Point mutations in a minibinder against an NTF2-related export protein

The target was the NTF2-related export protein from Euthyneura, possibly a single domain of it: MLAEDIKAKSFQATIAAGEFSKLYFETFDKRRQAIIKMYQEKATLVWNGHYVSGADEIMKFFDKLPQSEYTVEGMDTQPILADTVSKGINSIIVTVFGKVKFKESEKKVPESKVFAQTFILSAHDNKWKIDSDNMRFMD

The starting minibinder was: SDPNAVLFLIGQIFPSGGTYADRLRAFIAKLERFLESIKDKSGPDYERARARAENVLRLAREELAAV

A model of the two together, with the target as the first chain:
């Protein structure tokens, strides 16, 4: 792969990850019902070790979660450069960490939880969508 | 012009060939054309799309200046 291609893919990954994370967490917090549009139909989720397969099942899982307030504190991204892994699809890895509050009761102040979340995003039909999502509370 | 197209533009592979600077210029040109295509549109979807495209354009111009 040419050095110019690596530079371009790396810049693209940085930009895509930044815009993706802004949209994702705003959608998850404020327009949760629309989050399904960000997932590939056959996407997978691992949520604190629990496996969920397919966008429809992922949406059903997220519908059960309380209202959330995410605060992103850091993010790393890397393009997937190995063609045997990406299979010619433009793909990036995004790792996000920070804090989240889930409002489980009107009567209880939500506690901040430390989270880490890793996405594999791919450009399908010129749209960035989630192929894989792994989320875990760290505390 | 679809207000959500900024994420679509980010998803496009940079044209092959040419220097990194040439590829950044092509990307900047795409963002400028997108912004022109929505210059007369209003509403929250278009305002979000404009803000995202303007931010990405700023970052691309900063990257080009550093090359």
């Amino acid at each position: 792969m040419l050095a110019e291609d690596i530079k371009a893919k790396s810049f693209q990954a940085t930009i895509a990850a930044g815009e993706f994370s802004k949209l994702y967490f705003e959608t998850f917090d404020k327009r949760r019902q629309a989050i399904i549009k960000m997932y590939q139909e056959k996407a997978t989720l691992v949520w604190n070790g629990h496996y969920v397969s397919g966008a429809d099942e992922i949406m059903k899982f997220f519908d059960k979660l309380p209202q959330s307030e995410y605060t992103v504190e850091g993010m790393d991204t890397q393009p997937i450069l190995a063609d045997t892994v990406s299979k010619g699809i433009n793909s990036i890895i995004v790792t996000v960490f920070g804090k989240v509050k889930f409002k489980e009761s009107e009567k209880k102040v939500p506690e901040s939880k430390v989270f880490a979340q890793t996405f594999i995003l791919s450009a399908h039909d010129n749209k960035w969508k989630i192929d894989s999502d792994n989320m875990r509370f760290m505390d | 012009s679809d207000p959500n197209a900024v994420l679509f533009l980010i998803g496009q592979i940079f044209p092959s060939g040419g220097t990194y600077a040439d590829r950044l210029r092509a990307f900047i040109a795409k963002l400028e054309r997108f912004l022109e295509s929505i210059k007369d549109k209003s509403g929250p979807d278009y305002e979000r799309a404009r803000a995202r495209a303007e931010n990405v354009l700023r970052l691309a111009r900063e990257e080009l200046a550093a090359v």

All structures and binding changes described here were computed, not measured.

1. Y20V changed a helix 2 tyrosine that lay against target Lys7, Ala8 and Phe11 and made a backbone hydrogen bond to Glu4. The mutant ranked far worse than the starting design. It could not be placed on the target with confidence, though valine was plausibly too short to cover the same surface.

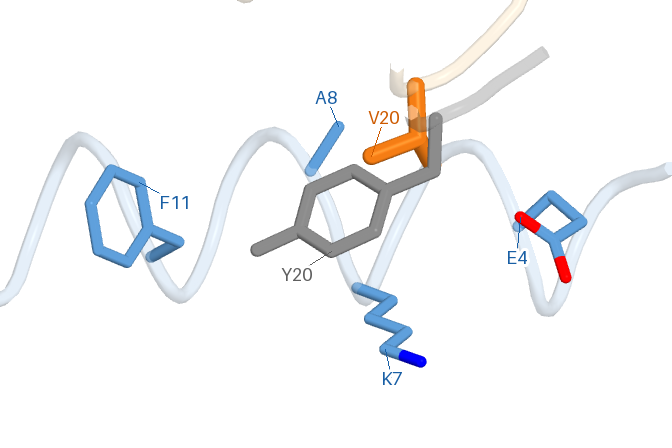
Y20V is shown with the old side chain in gray, the new one in orange, and target Glu4, Lys7, Ala8 and Phe11 in blue. Dashes in these pictures mark polar contacts in a single prediction; the text counts only contacts that most of the models share.

2. E63W replaced a helix 3 glutamate that rested on target Phe11. It scored far below the incumbent, still the starting design. No reliable binding arrangement emerged, so crowding by the large indole ring was only a possible cause.

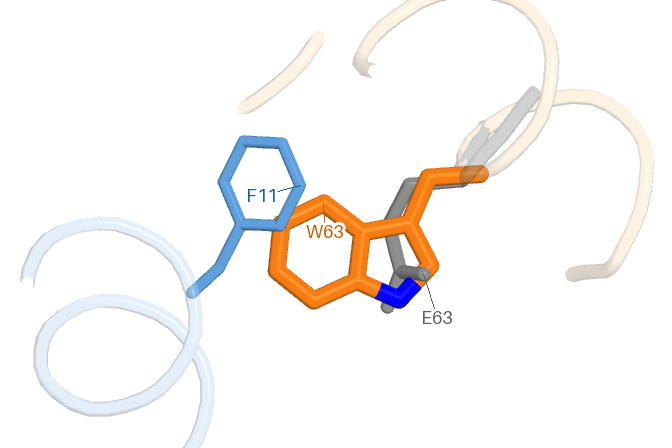
E63W is shown beside target Phe11, with the mutant laid onto the earlier pose.

3. L9Q altered a helix 1 leucine with no consistent target contact. Predicted binding was much stronger, and this became the incumbent. Gln9 hydrogen-bonded to target Asn126, and the binder shifted, setting its Ala5, Phe8 and Gln12 against target Asn126, Ala123 and Trp128, respectively. Two backbone hydrogen bonds were lost, but binder Arg48 moved away from the like-charged target Arg31. The amide probably helped by offering a polar partner that leucine could not.

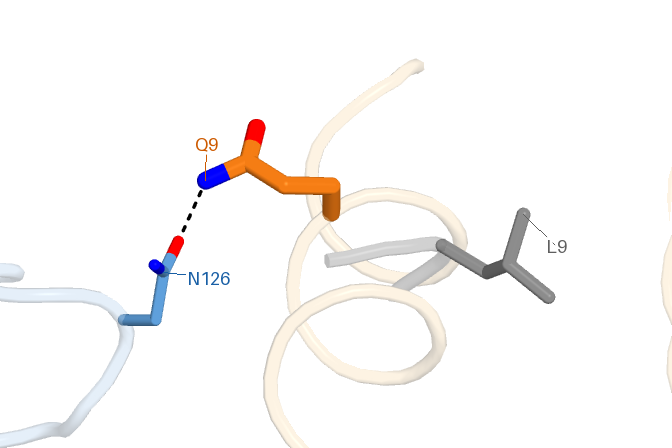
L9Q is shown beside target Asn126, with the old binder laid onto the new pose.

4. T19N changed a loop threonine that only grazed target Glu4. It was predicted to be neutral and was not kept. Asparagine made equally little contact, suggesting that neither side chain contributed much.

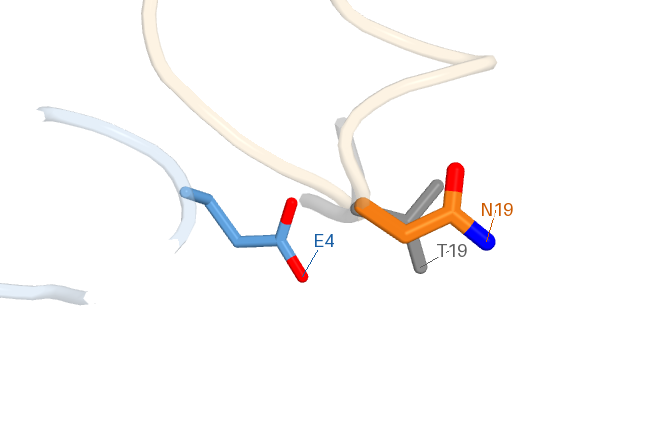
T19N is shown near target Glu4.

5. R52M removed a helix 3 arginine that formed a salt bridge with target Glu19. The mutant scored about level with the incumbent, which stayed. Methionine hardly reached Glu19, and the binder shifted, losing its Gln9 hydrogen bond while its Asp2 paired with target Lys127. Gains and losses may have cancelled.

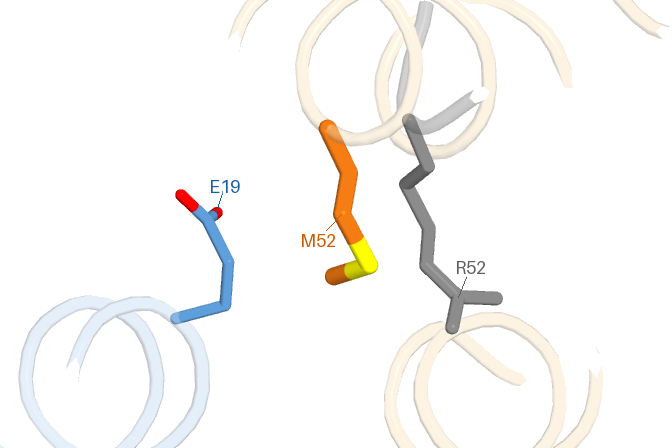
R52M is shown near target Glu19.

6. E63Q took the charge off the helix 3 glutamate lying on target Phe11. Predicted binding was essentially unchanged, and the mutation was left out. Glutamine held the same contact. Together with the tryptophan result, this suggested that size mattered more here than charge.

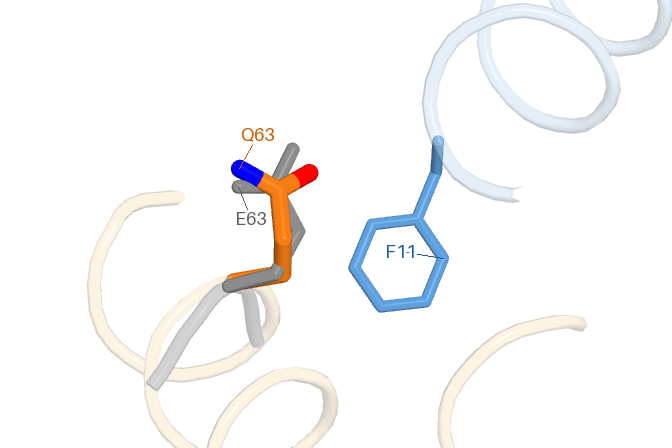
E63Q is shown with target Phe11.

7. F27N replaced a helix 2 phenylalanine that also touched target Phe11. It was predicted to be strongly deleterious. Asn27 found no lasting contact, and in the shifted pose binder Phe8 left target Ala123 and Asn126 for Ala16, Glu19 and Phe20. A small polar residue probably could not replace the ring's hydrophobic packing, either against the target or within the binder.

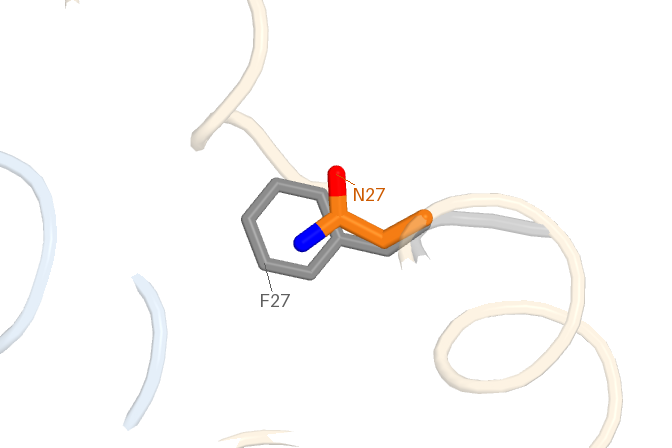
F27N is shown with the old binder laid onto the new pose and no target residue near enough to draw.

8. F8Y added a hydroxyl to the helix 1 ring that contacted target Ala123, Asn126, Lys127 and Trp128. This mutant ranked far worse. The binder moved, placing Tyr8 against target Glu19, Phe20 and Leu23, and the hydrogen bonds from binder Gln9 and Gly11 were lost. The hydroxyl may have been costly to bury against a largely nonpolar surface.

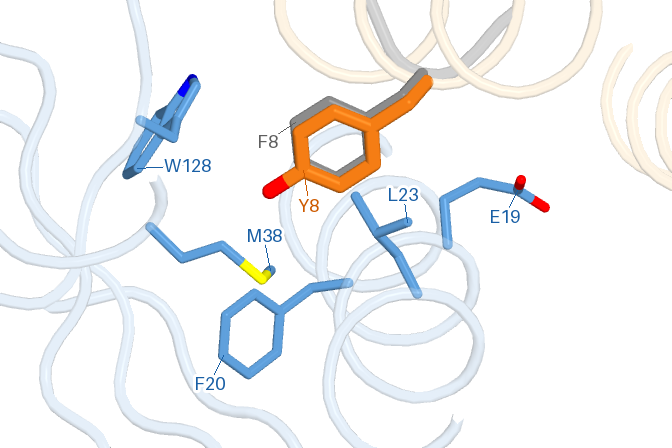
F8Y is shown with target Glu19, Phe20, Leu23, Met38 and Trp128, with the old binder laid onto the new pose.

9. G11Q put a side chain on a helix 1 glycine whose backbone hydrogen-bonded to target Gln12. It scored above the incumbent and was carried forward with L9Q. Gln11 kept the backbone bond and added a hydrogen bond to target Glu19. That contact, and perhaps glutamine's greater helix propensity, could account for the gain.

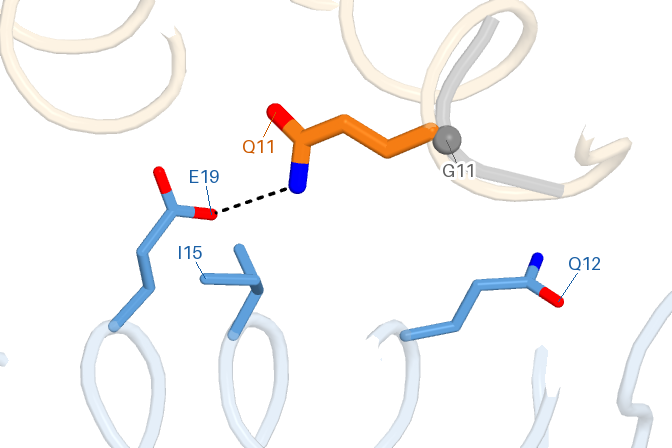
G11Q is shown with target Gln12, Ile15 and Glu19.

10. R48S shortened a helix 3 arginine that had no regular target partner in the incumbent. The ranking hardly moved, and arginine was retained. Serine also stayed out of contact, consistent with a peripheral position.

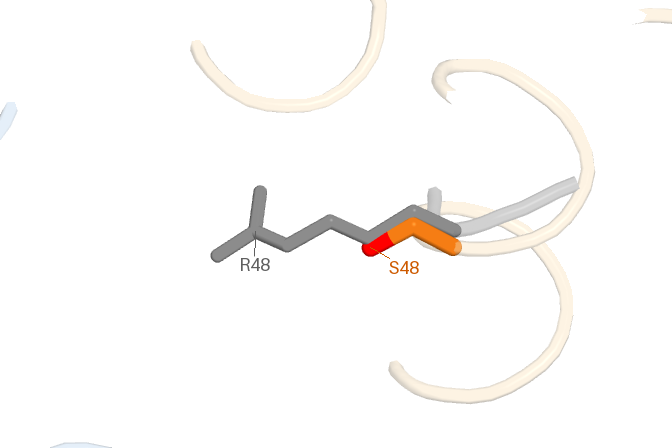
R48S is shown with no target residue close enough to draw.

11. V56Y enlarged a helix 3 valine that sat on target Ile15. The mutation was predicted to be neutral and was not adopted. Tyrosine covered target Ile15 and Glu19 and hydrogen-bonded to the latter, but binder Leu59 lost its contact with Ile15. The larger ring seemed to trade one interaction for another.

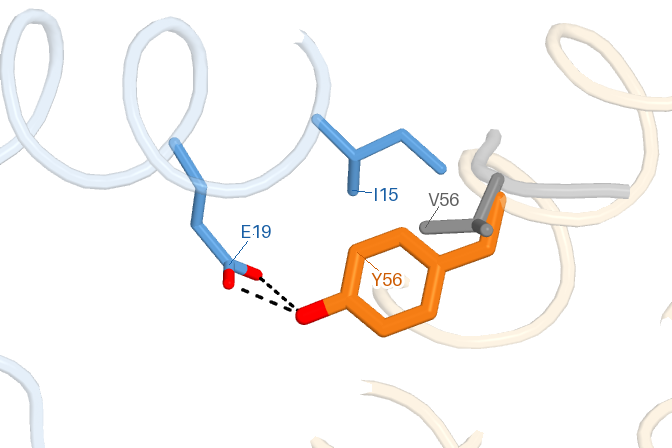
V56Y is shown with target Ile15 and Glu19.

12. Q12I changed the binder's loop glutamine, which made a backbone hydrogen bond to target Gln12 and also bonded to the backbone of target Ile89. The mutant ranked better, making L9Q/G11Q/Q12I the incumbent. Ile12 settled against target Ile15, Ala16 and Glu19 and made a backbone hydrogen bond to Trp128. In the new pose, binder Phe8 sat in a pocket formed by target Ala16, Glu19, Phe20, Leu23, Met38, Leu121 and Trp128, and binder Asp2 formed a salt bridge with target Arg31. A hydrophobic side chain apparently suited this face of the target helix.

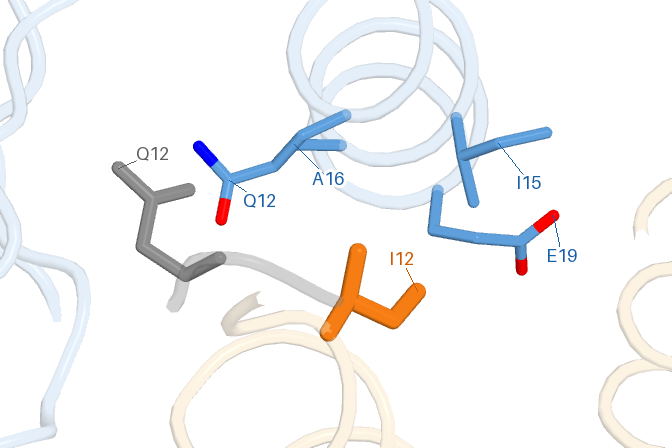
Q12I is shown with target Gln12, Ile15, Ala16 and Glu19, with the old binder laid onto the new pose.

13. L7E put a charge on a helix 1 position where leucine just brushed target Glu19. Predicted binding was much weaker. Glu7 touched target Lys37, but the binder lost its Asp2 salt bridge and its Phe8 contacts with target Ala16 and Phe20. Poorer seating of that ring was a likely cost.

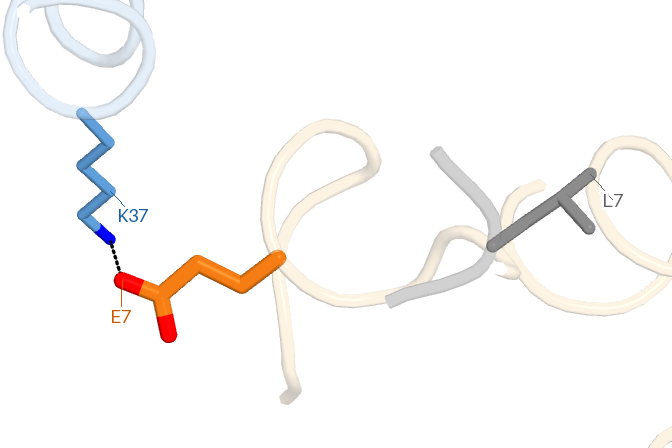
L7E is shown beside target Lys37, with the old binder laid onto the new pose.

14. F8I exchanged the helix 1 ring in the target's Phe20 and Trp128 pocket for a branched aliphatic side chain. It scored far below the incumbent. Ile8 made only a glancing contact with target Leu23, and binder Gln9 lost its backbone pairing with target Trp128. Isoleucine presumably lacked the reach and flat shape to fill the pocket.

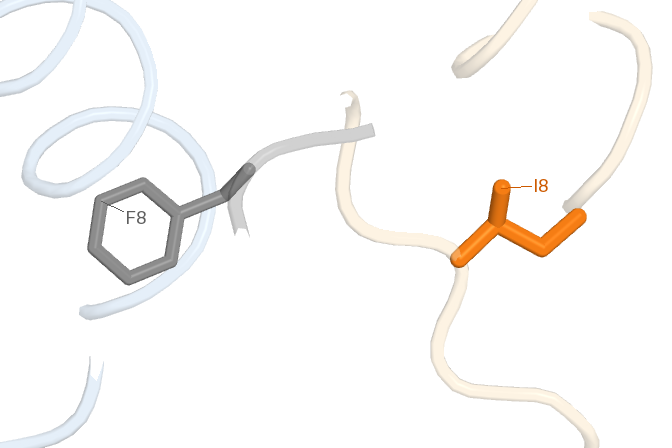
F8I is shown with the old binder laid onto the new pose and no target residue within drawing range.

15. V56E replaced the helix 3 valine, which by then contacted both Ile15 and Glu19 of the target. It was predicted to be highly deleterious. Glutamate kept both contacts but brought its negative charge close to Glu19, and the binder shifted and lost its Asp2 salt bridge. Since the bulkier tyrosine had been tolerated in an earlier incumbent, repulsion was a likelier cause than size.

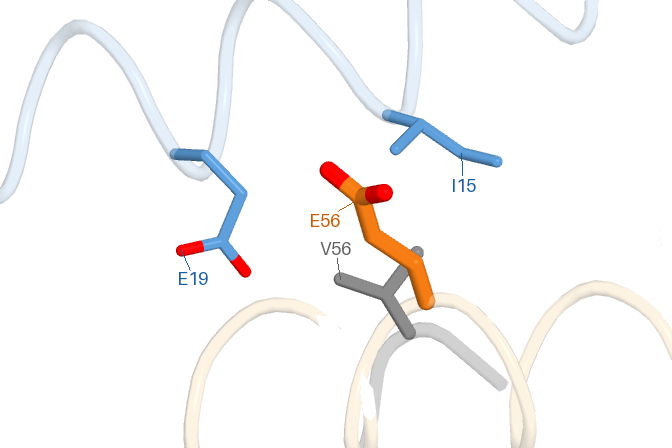
V56E is shown with target Ile15 and Glu19.

16. Y20F removed the hydroxyl from the helix 2 tyrosine, which lay on target Lys7 and Ala8 with a backbone hydrogen bond to Glu4. The mutant ranked far worse. Phenylalanine preserved all of these and even reached target Phe11, so the local contacts did not explain the drop. Farther away, binder Phe8 lost touch with target Met38 and Leu121.

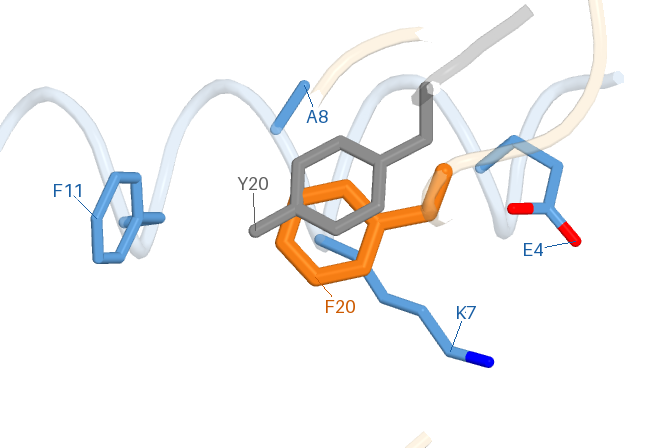
Y20F is shown with target Glu4, Lys7, Ala8 and Phe11.

The best design overall was L9Q/G11Q/Q12I, which ranked far better than the start and had a confidently predicted interface: SDPNAVLFQIQIIFPSGGTYADRLRAFIAKLERFLESIKDKSGPDYERARARAENVLRLAREELAAV

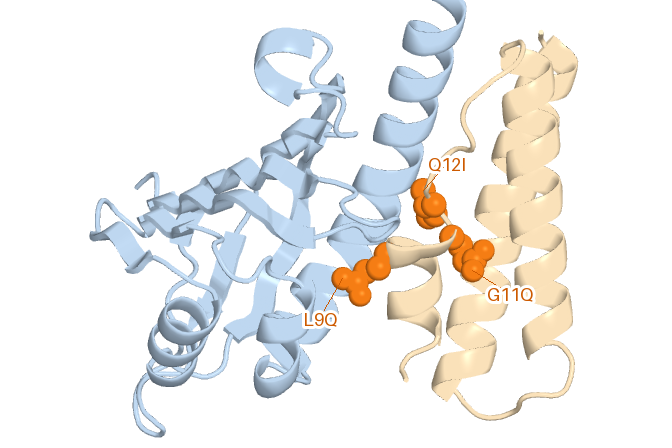
The final complex is shown with the target in pale blue, the binder in pale orange, and the L9Q/G11Q/Q12I side chains as orange spheres.

Against this target, the predictions favored phenylalanine at binder position 8, filling the pocket around target Phe20, Leu23 and Trp128. They favored glutamine at binder positions 9 and 11 and hydrophobic isoleucine at 12, with residues 9 and 12 hydrogen-bonding to target Trp128. Near target Ala8 and Phe11, they favored keeping the binder's aromatic Tyr20 and Phe27, with glutamate or glutamine at 63. Binder position 56 suited an uncharged side chain over target Ile15, while 19, 48 and 52 each tolerated the one substitution tried. The predictions argued against tyrosine or isoleucine at 8, valine or phenylalanine at 20, asparagine at 27, bulky tryptophan at 63, and glutamate at 7 or 56, near target Glu19.